Sequence Changes in a Three-Helix Minibinder Against D,D-Heptose 1,7-Bisphosphate Phosphatase

The target was the bacterial enzyme D,D-heptose 1,7-bisphosphate phosphatase, and the binder was a minibinder of 63 residues. Each round made one or more changes to the template, meaning the best design so far, which at the outset was the starting design. Nothing described here was made or tested in a laboratory: the structures are computed models, and every binding effect is a prediction.

Target sequence: MSRRAVFADRDGTIIVEKGYLGHPDGVEMIDGALEALGTLQAAGFVIVVVTNQAGIAHGFYSRDDYQAVALRFVEELEAAGIVLDGMYFCPHKPDSCDCRKPSTGMYLRAAKELDIDLAASFYIGDKITDVKPGLVLGGQAILVRTGHGCESESDIPDSVRAVEDLSEASQVIIEEMAGRGDRFLRSPRSGIL

Starting design: MMSREELLERFRRVFRRMARRISGSDEVDEEDISRLAEEFLEDPNMKIRRELTEIARRARRRR

Predicted structure:
Amino acid sequence: MSRRAVFADRDGTIIVEKGYLGHPDGVEMIDGALEALGTLQAAGFVIVVVTNQAGIAHGFYSRDDYQAVALRFVEELEAAGIVLDGMYFCPHKPDSCDCRKPSTGMYLRAAKELDIDLAASFYIGDKITDVKPGLVLGGQAILVRTGHGCESESDIPDSVRAVEDLSEASQVIIEEMAGRGDRFLRSPRSGIL
Amino acid sequence: MMSREELLERFRRVFRRMARRISGSDEVDEEDISRLAEEFLEDPNMKIRRELTEIARRARRRR
Repeated sequence: MSRRAVFADRDGTIIVEKGYLGHPDGVEMIDGALEALGTLQAAGFVIVVVTNQAGIAHGFYSRDDYQAVALRFVEELEAAGIVLDGMYFCPHKPDSCDCRKPSTGMYLRAAKELDIDLAASFYIGDKITDVKPGLVLGGQAILVRTGHGCESESDIPDSVRAVEDLSEASQVIIEEMAGRGDRFLRSPRSGIL
Repeated sequence: MMSREELLERFRRVFRRMARRISGSDEVDEEDISRLAEEFLEDPNMKIRRELTEIARRARRRR
């Protein structure tokens, strides 16, 4: 039976954007990100990290360097009681593969491996390349203003919700789940405040 | 910089803690943990929770 997922970018969404991060000492959690992931996990979402890592193809860091960063990232999550359902990365240069965001290859692989309903899922990131897969796959994209999000906000369609950070994104997702029945009762009387 | 051997050991440690958290028990098969850590180091594109859950279930006794 297919499950709903939250697909989240790593750099600029969960951890502070550092540009081509190749050393584990540079892993810095964004305030509230761990709590947000915990809330989403407790709500039963499949939690999947999807990250472009072109620094490997550019020679800025090695695959082993990526693994050391990934280790530190997973250690931070474990210390907070969080277990990701999946983690996917693309090591390629732009325009050389089907997996680099905004292409959907990593999301399609995750859906096959984890039994995800892509159209019922959420797509969170700080760049338009994180938003576009959600639109293409029929899900709900959310832009966070952390990382490159403020720069990206002018480029997203009006249909895409922009929020301050992953903490606010998690609240939006949880409210949507809890408020489906309330939506009928509140829609005629609710305005944008 | 961290050697491959050190990466493997630290991945074993973190996956062991995660598996224990999922199972609620200190008993996990170390061979299963080592295999998962090696697989992740070779191909980090993987279904982490499902693998850990399977390890945790194998560690529990059935009555």

The starting design sat on the target with three helices and the loops between them. Along helix 1, binder residues L7, F11, V14 and M18 lay against a target helix, touching Q67, A68, L71, V74 and E78, while R10, R17 and R21 faced the acidic target residues E75 and E78. The loop after helix 2 placed P44 and N45 over target Y66, Y88 and F89, with D43 paired to target R109. At the start of helix 3, I48 and R49 ran beside target V83, L84 and D85, and R50 reached target E113 and L114.

Round 1. The changes were V14M/R49G/R50Y. On the predictions, this mutant looked like a large step backward, and the template stayed as it was. Before the changes, R49 formed a salt bridge with target D85 and hydrogen bonds to target Q41 and the backbone of V83; G49 kept only backbone bonds to L84 and D85. Y50 lost R50's hydrogen bonds to the backbone of target E113 and L114, and M14 gave up contact with E78 while gaining L71. Losing the positive charge beside D85 probably hurt, though the three changes cannot be separated.

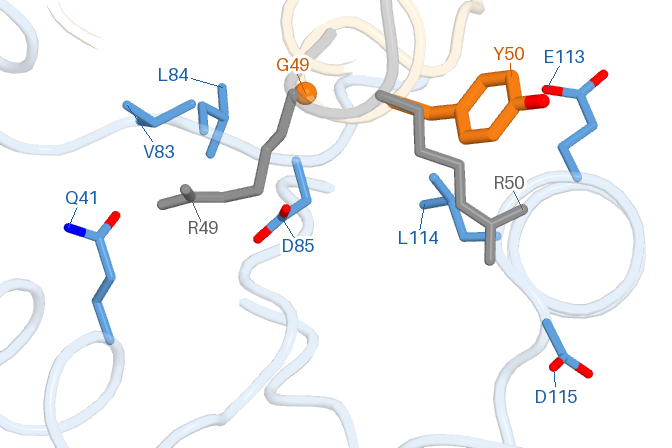
Close-up of R49G and R50Y with target residues Q41, V83, L84, D85, E113, L114 and D115; the old side chains are gray, the new ones orange and the target blue. The close-ups each come from a single predicted structure, whose polar contacts are dashed; the text goes by what most predictions agree on, which may be fewer bonds.

Round 2. The change was L7M, on helix 1. The sequence containing it was predicted to bind the target more tightly, and it became the template. L7 had rested against target Q67, A68 and L71, and M7 touched the same three residues. Elsewhere, K47 lost its contact with target E113. The contacts do not explain the gain; they show only that methionine, also hydrophobic, was accepted here.

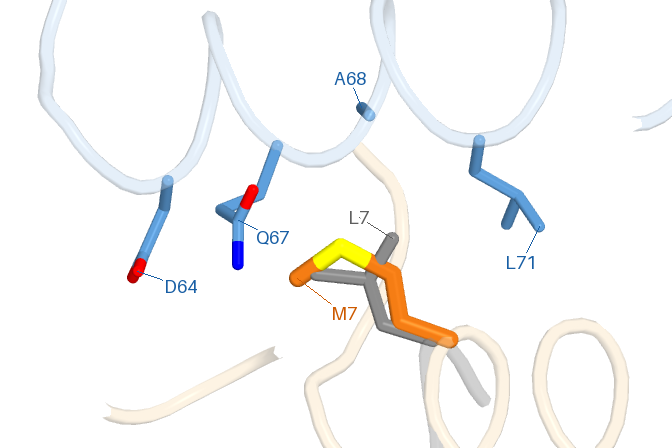
Close-up of L7M with target residues D64, Q67, A68 and L71.

Round 3. The change was M18R, further along helix 1. With it in the binder, predicted affinity for the target fell sharply, and the template was kept. M18 had touched target V74, E78 and V83, whereas R18 kept only V83 and formed no salt bridge with E78. Nearby, V14 lost V74, R21 lost G81, and R49 lost its hydrogen bond to the backbone of V83. A likely reason is that a charged side chain suited the hydrophobic surface of V74 and V83 poorly.

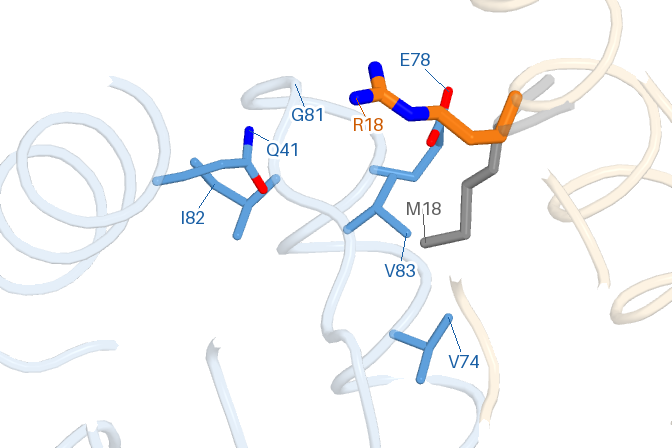
Close-up of M18R with target residues Q41, V74, E78, G81, I82 and V83.

Round 4. The changes were R17E/M18Q/M46A. Judged against the template, this variant's predicted binding was worse, and the template did not change. R17 had formed a salt bridge with target E78; E17 set a second negative charge near it, and repulsion there is a plausible cause. Q18 kept V83 but lost V74 and E78, and A46 lost the backbone bond that M46 had shared with target M87. The result belongs to all three changes together.

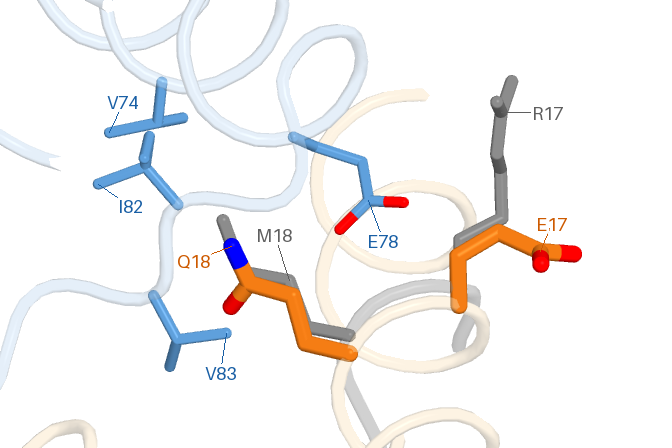
Close-up of R17E and M18Q with target residues V74, E78, I82 and V83.

Round 5. The change was P44V, in the loop before helix 3. In the computed comparison, the mutant looked like a large step backward, so the template remained in place. P44 had covered target Y66, Q67 and F89, but V44 touched only F89. The neighboring N45 exchanged its packing against F89 for contact with R109, and K47 gained E113. Since valine is also hydrophobic, the lost contact with Y66 and Q67 seems a likelier cause than any change in polarity.

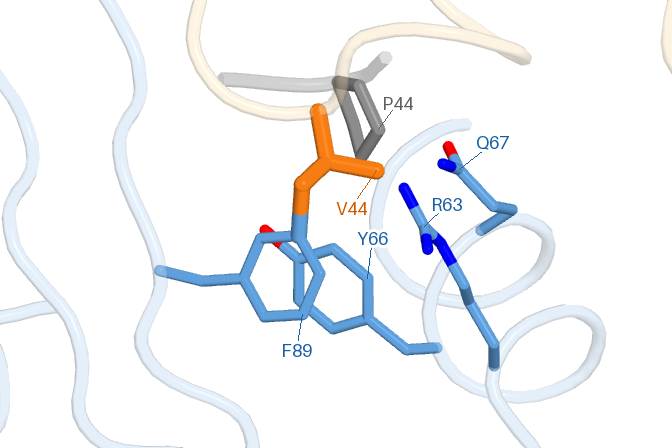
Close-up of P44V with target residues R63, Y66, Q67 and F89.

Round 6. The changes were F11Y/L41K/R49K. The sequence carrying them was predicted to bind the target more loosely, and it was not carried forward. Y11 kept F11's contact with target L71 and added hydrogen bonds to the side chain and backbone of Q67. K41 gained a salt bridge with target D64 but lost its packing against Q67. K49 stayed beside V83 and D85 without R49's hydrogen bonds to Q41 and the backbone of V83, a loss that may have outweighed the gains.

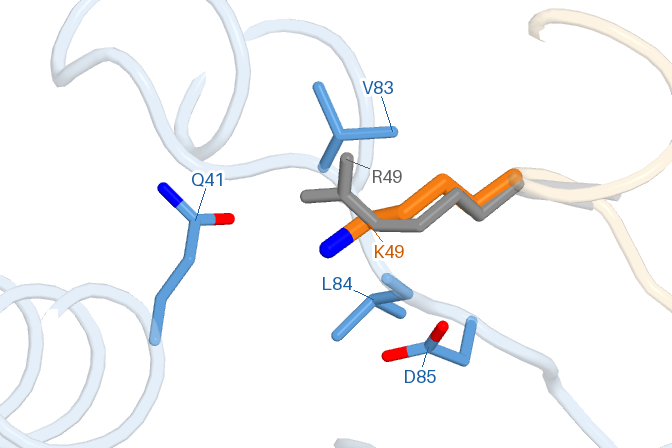
Close-up of R49K with target residues Q41, V83, L84 and D85.

Round 7. The changes were V14I/R17E/I48V. With all three in the binder, predicted affinity for the target dropped by a large margin, and the template held its place. I14 touched the same target residues as V14: V74, E75 and E78. E17 again replaced the salt bridge to E78 with a negative charge. V48 kept the backbone bond to target D85 but lost I48's contacts with L84, G86 and M87, perhaps because valine is smaller. The share of each change is unknown.

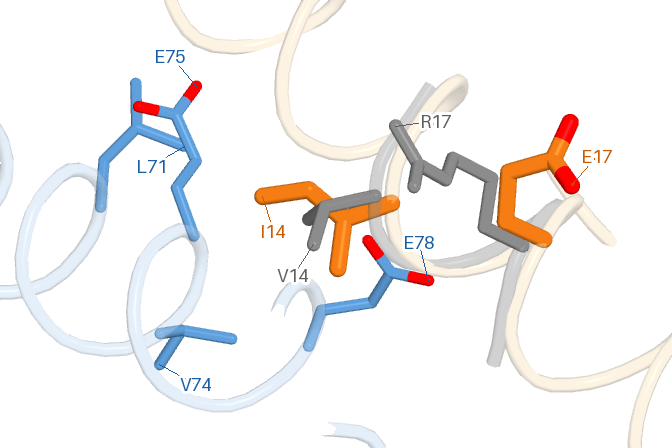
Close-up of V14I and R17E with target residues L71, V74, E75 and E78.

Round 8. The change was M46V, in the loop leading to helix 3. Set against the template, the variant was judged equivalent in predicted binding, and the template was retained. M46 had met target M87 through a bond between the two backbones, and V46 kept it. As neither side chain made a recorded contact of its own, the exchange probably mattered little.

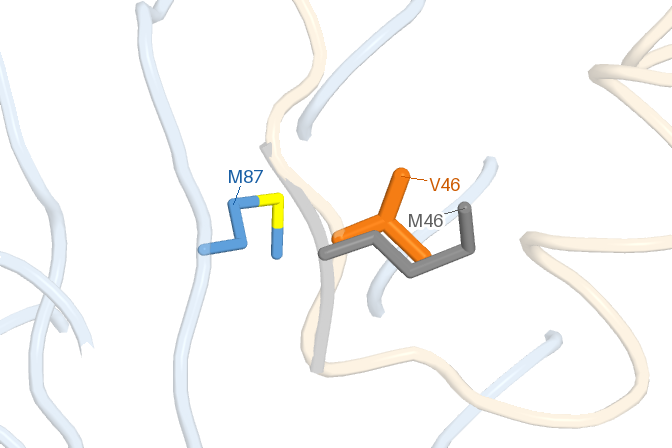
Close-up of M46V with target residue M87.

Round 9. The changes were F11Y/S25G/K47P. By prediction, this mutant looked like an improvement, and it became the new template. Y11 still lay against target L71, and it added hydrogen bonds to the side chain of Q67 and to the backbone of Q67 and L71. P47 kept K47's contact with L114 and added E113. Neither S25 nor G25 touched the target, and M46 lost its backbone bond to M87. Tyrosine's added polar contacts may have helped, but the gain cannot be assigned to one change.

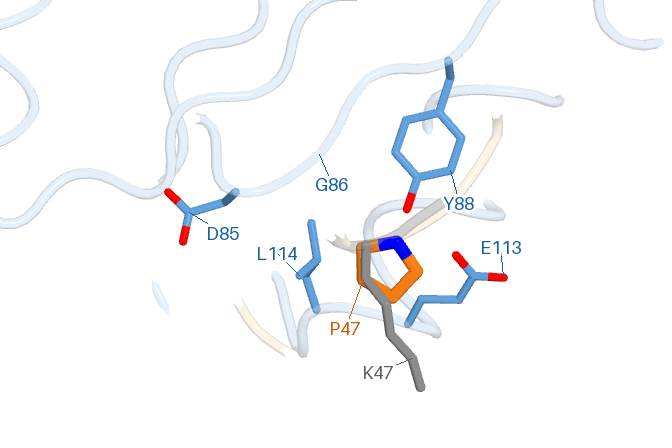
Close-up of K47P with target residues D85, G86, Y88, E113 and L114.

Round 10. The change was M18Q, now tried alone. The sequence containing it was predicted to bind with unchanged tightness, and the template stayed. Q18 kept M18's contacts with target E78 and V83 and lost V74, which V14 also stopped touching. In return, Q18 formed a hydrogen bond to the backbone of I82, which may have offset the lost packing.

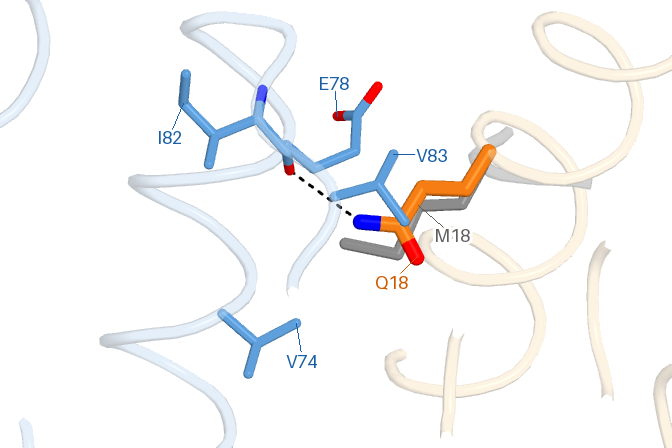
Close-up of M18Q with target residues V74, E78, I82 and V83.

Round 11. The changes were M18R/P44N/R49K. Once they were introduced, predicted affinity for the target fell heavily, and the template was unchanged. R18 now formed a salt bridge with target E78, and N44 gained hydrogen bonds to Y66 and Q67. Against this, K49 lost its bonds to the backbones of V83 and D85, and Y11 lost its hydrogen bonds to Q67. The added polar contacts evidently did not compensate in the prediction, but the contacts do not show which change cost most.

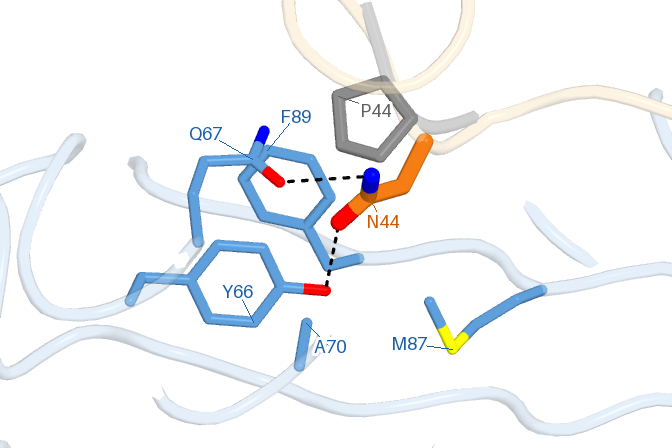
Close-up of P44N with target residues Y66, Q67, A70, M87 and F89.

Round 12. The changes were R21V/P47G/L52D. Compared with the template, this variant was judged much worse in predicted binding, and it was set aside. V21 touched target V83 but lost R21's salt bridge with E78 and its contact with G81. G47 replaced P47's packing on E113 and L114 with backbone bonds to Y88 and E113. L52 had only grazed V83, and D52 touched nothing. Removing a positive charge opposite E78 is one likely cost among the three changes.

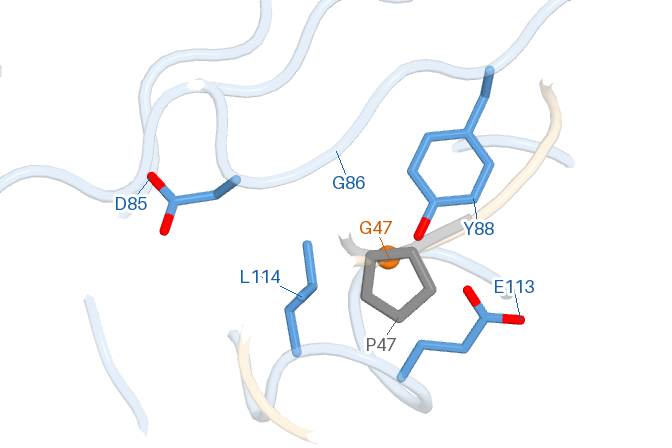
Close-up of P47G with target residues D85, G86, Y88, E113 and L114.

Round 13. The change was V14I, on its own this time. The mutant looked like a step backward in the prediction, and the template was kept. I14 touched the same target residues as V14: V74, E75 and E78. The differences lay nearby, where Y11 lost its hydrogen bond to the side chain of Q67 and M18 lost V74. The larger isoleucine may have disturbed these neighbors.

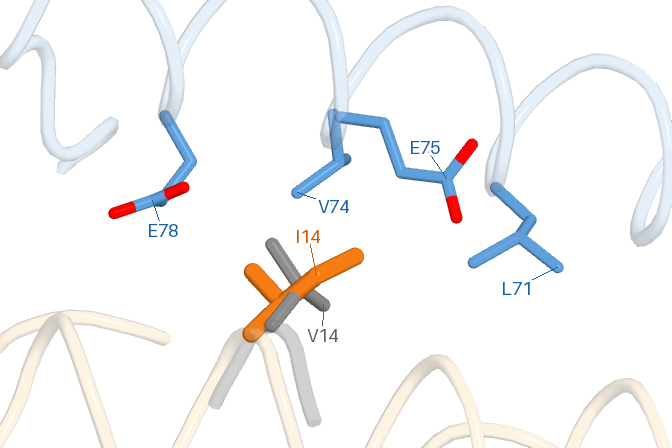
Close-up of V14I with target residues L71, V74, E75 and E78.

Round 14. The change was R50K, on helix 3. The sequence with this change was predicted to bind as tightly as before, and the template remained. R50 had formed a hydrogen bond to the backbone of target E113, and K50 did the same. Both side chains are long and positively charged, which probably explains why they were interchangeable.

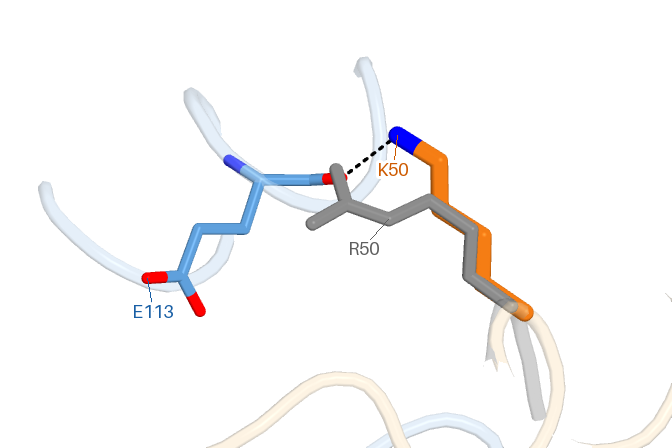
Close-up of R50K with target residue E113.

Round 15. The changes were N45V/I48L/R49L. Together in the binder, they lowered predicted affinity for the target by a wide margin, and the template stood. V45 lost N45's hydrogen bond to the backbone of target F89, though its own backbone bond to R109 survived. L48 lost contact with G86. L49 still lay against V83 and D85 but lost R49's hydrogen bond to the backbone of V83, and an uncharged leucine cannot answer the charge of D85. That may be part of the cost.

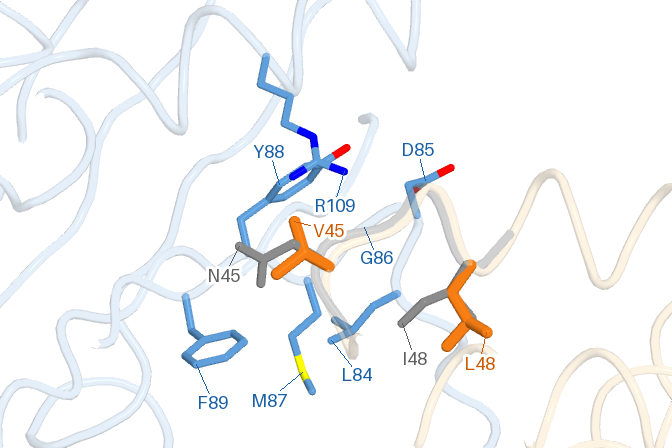
Close-up of N45V and I48L with target residues L84, D85, G86, M87, Y88, F89 and R109.

Round 16. The changes were M18A/E39R/R50K. Measured against the template by prediction, the variant's binding was judged equivalent, and the template was not replaced. A18 kept only V83 of the target residues M18 had touched, losing V74 and E78, while Y11 gained V74. Position 39 made no contact before or after, and K50 kept the hydrogen bond to the backbone of E113. The small, uncharged alanine was apparently tolerated at position 18.

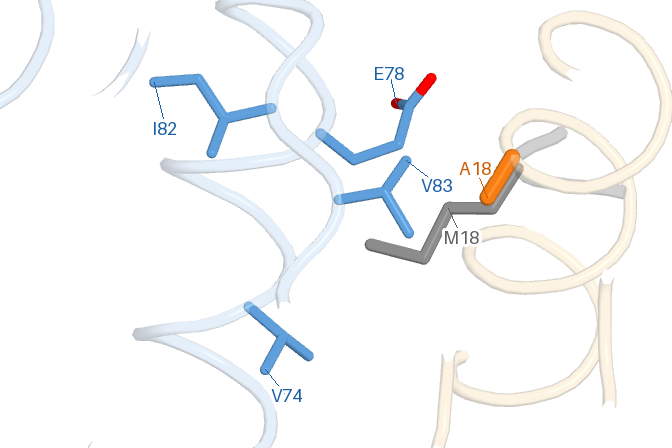
Close-up of M18A with target residues V74, E78, I82 and V83.

The best design overall was the one from round 9, which differs from the starting design by L7M, F11Y, S25G and K47P and is predicted to bind better than it.

Final design: MMSREEMLERYRRVFRRMARRISGGDEVDEEDISRLAEEFLEDPNMPIRRELTEIARRARRRR

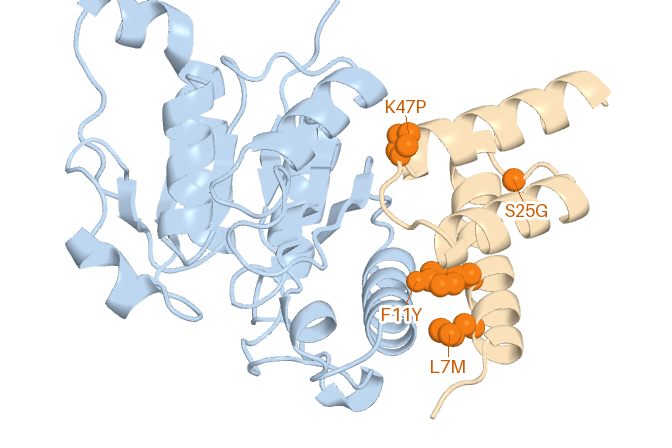
The whole final complex, with the target in pale blue, the binder in pale orange, and the side chains that differ from the start shown as orange spheres.

For this target, the predictions favor a helix 1 with a hydrophobic face over target Q67 to V83 and positive charges toward E75 and E78. Methionine at position 7 was favored on its own. Tyrosine at 11 kept contact with L71 while bonding to Q67, but it appeared in one better and one worse combination. Valine suited position 14: isoleucine alone was worse, and methionine was tried only in a losing group. Position 18 tolerated glutamine alone and alanine in company, but arginine there is best avoided. Arginine at 17 and 21 appears worth keeping opposite E78, although its replacements were always tested alongside other changes.

In the loop, proline at 44 was clearly favored over valine, and asparagine there fared badly only as part of a group. Asparagine at 45 offers a hydrogen bond to the backbone of F89, and its one replacement also came in a losing group. Position 46 accepted valine, and proline at 47 belonged to the favored combination. On helix 3, isoleucine at 48 and arginine at 49 look like the safest choices beside V83, D85 and G86, since every round that altered them did worse, though never with either changed alone. Position 50 needs a long, positively charged side chain that reaches the backbone of E113, and lysine served as well as arginine. Above all, the predictions advise against placing negative charge near E78 or giving up positive charge near D85.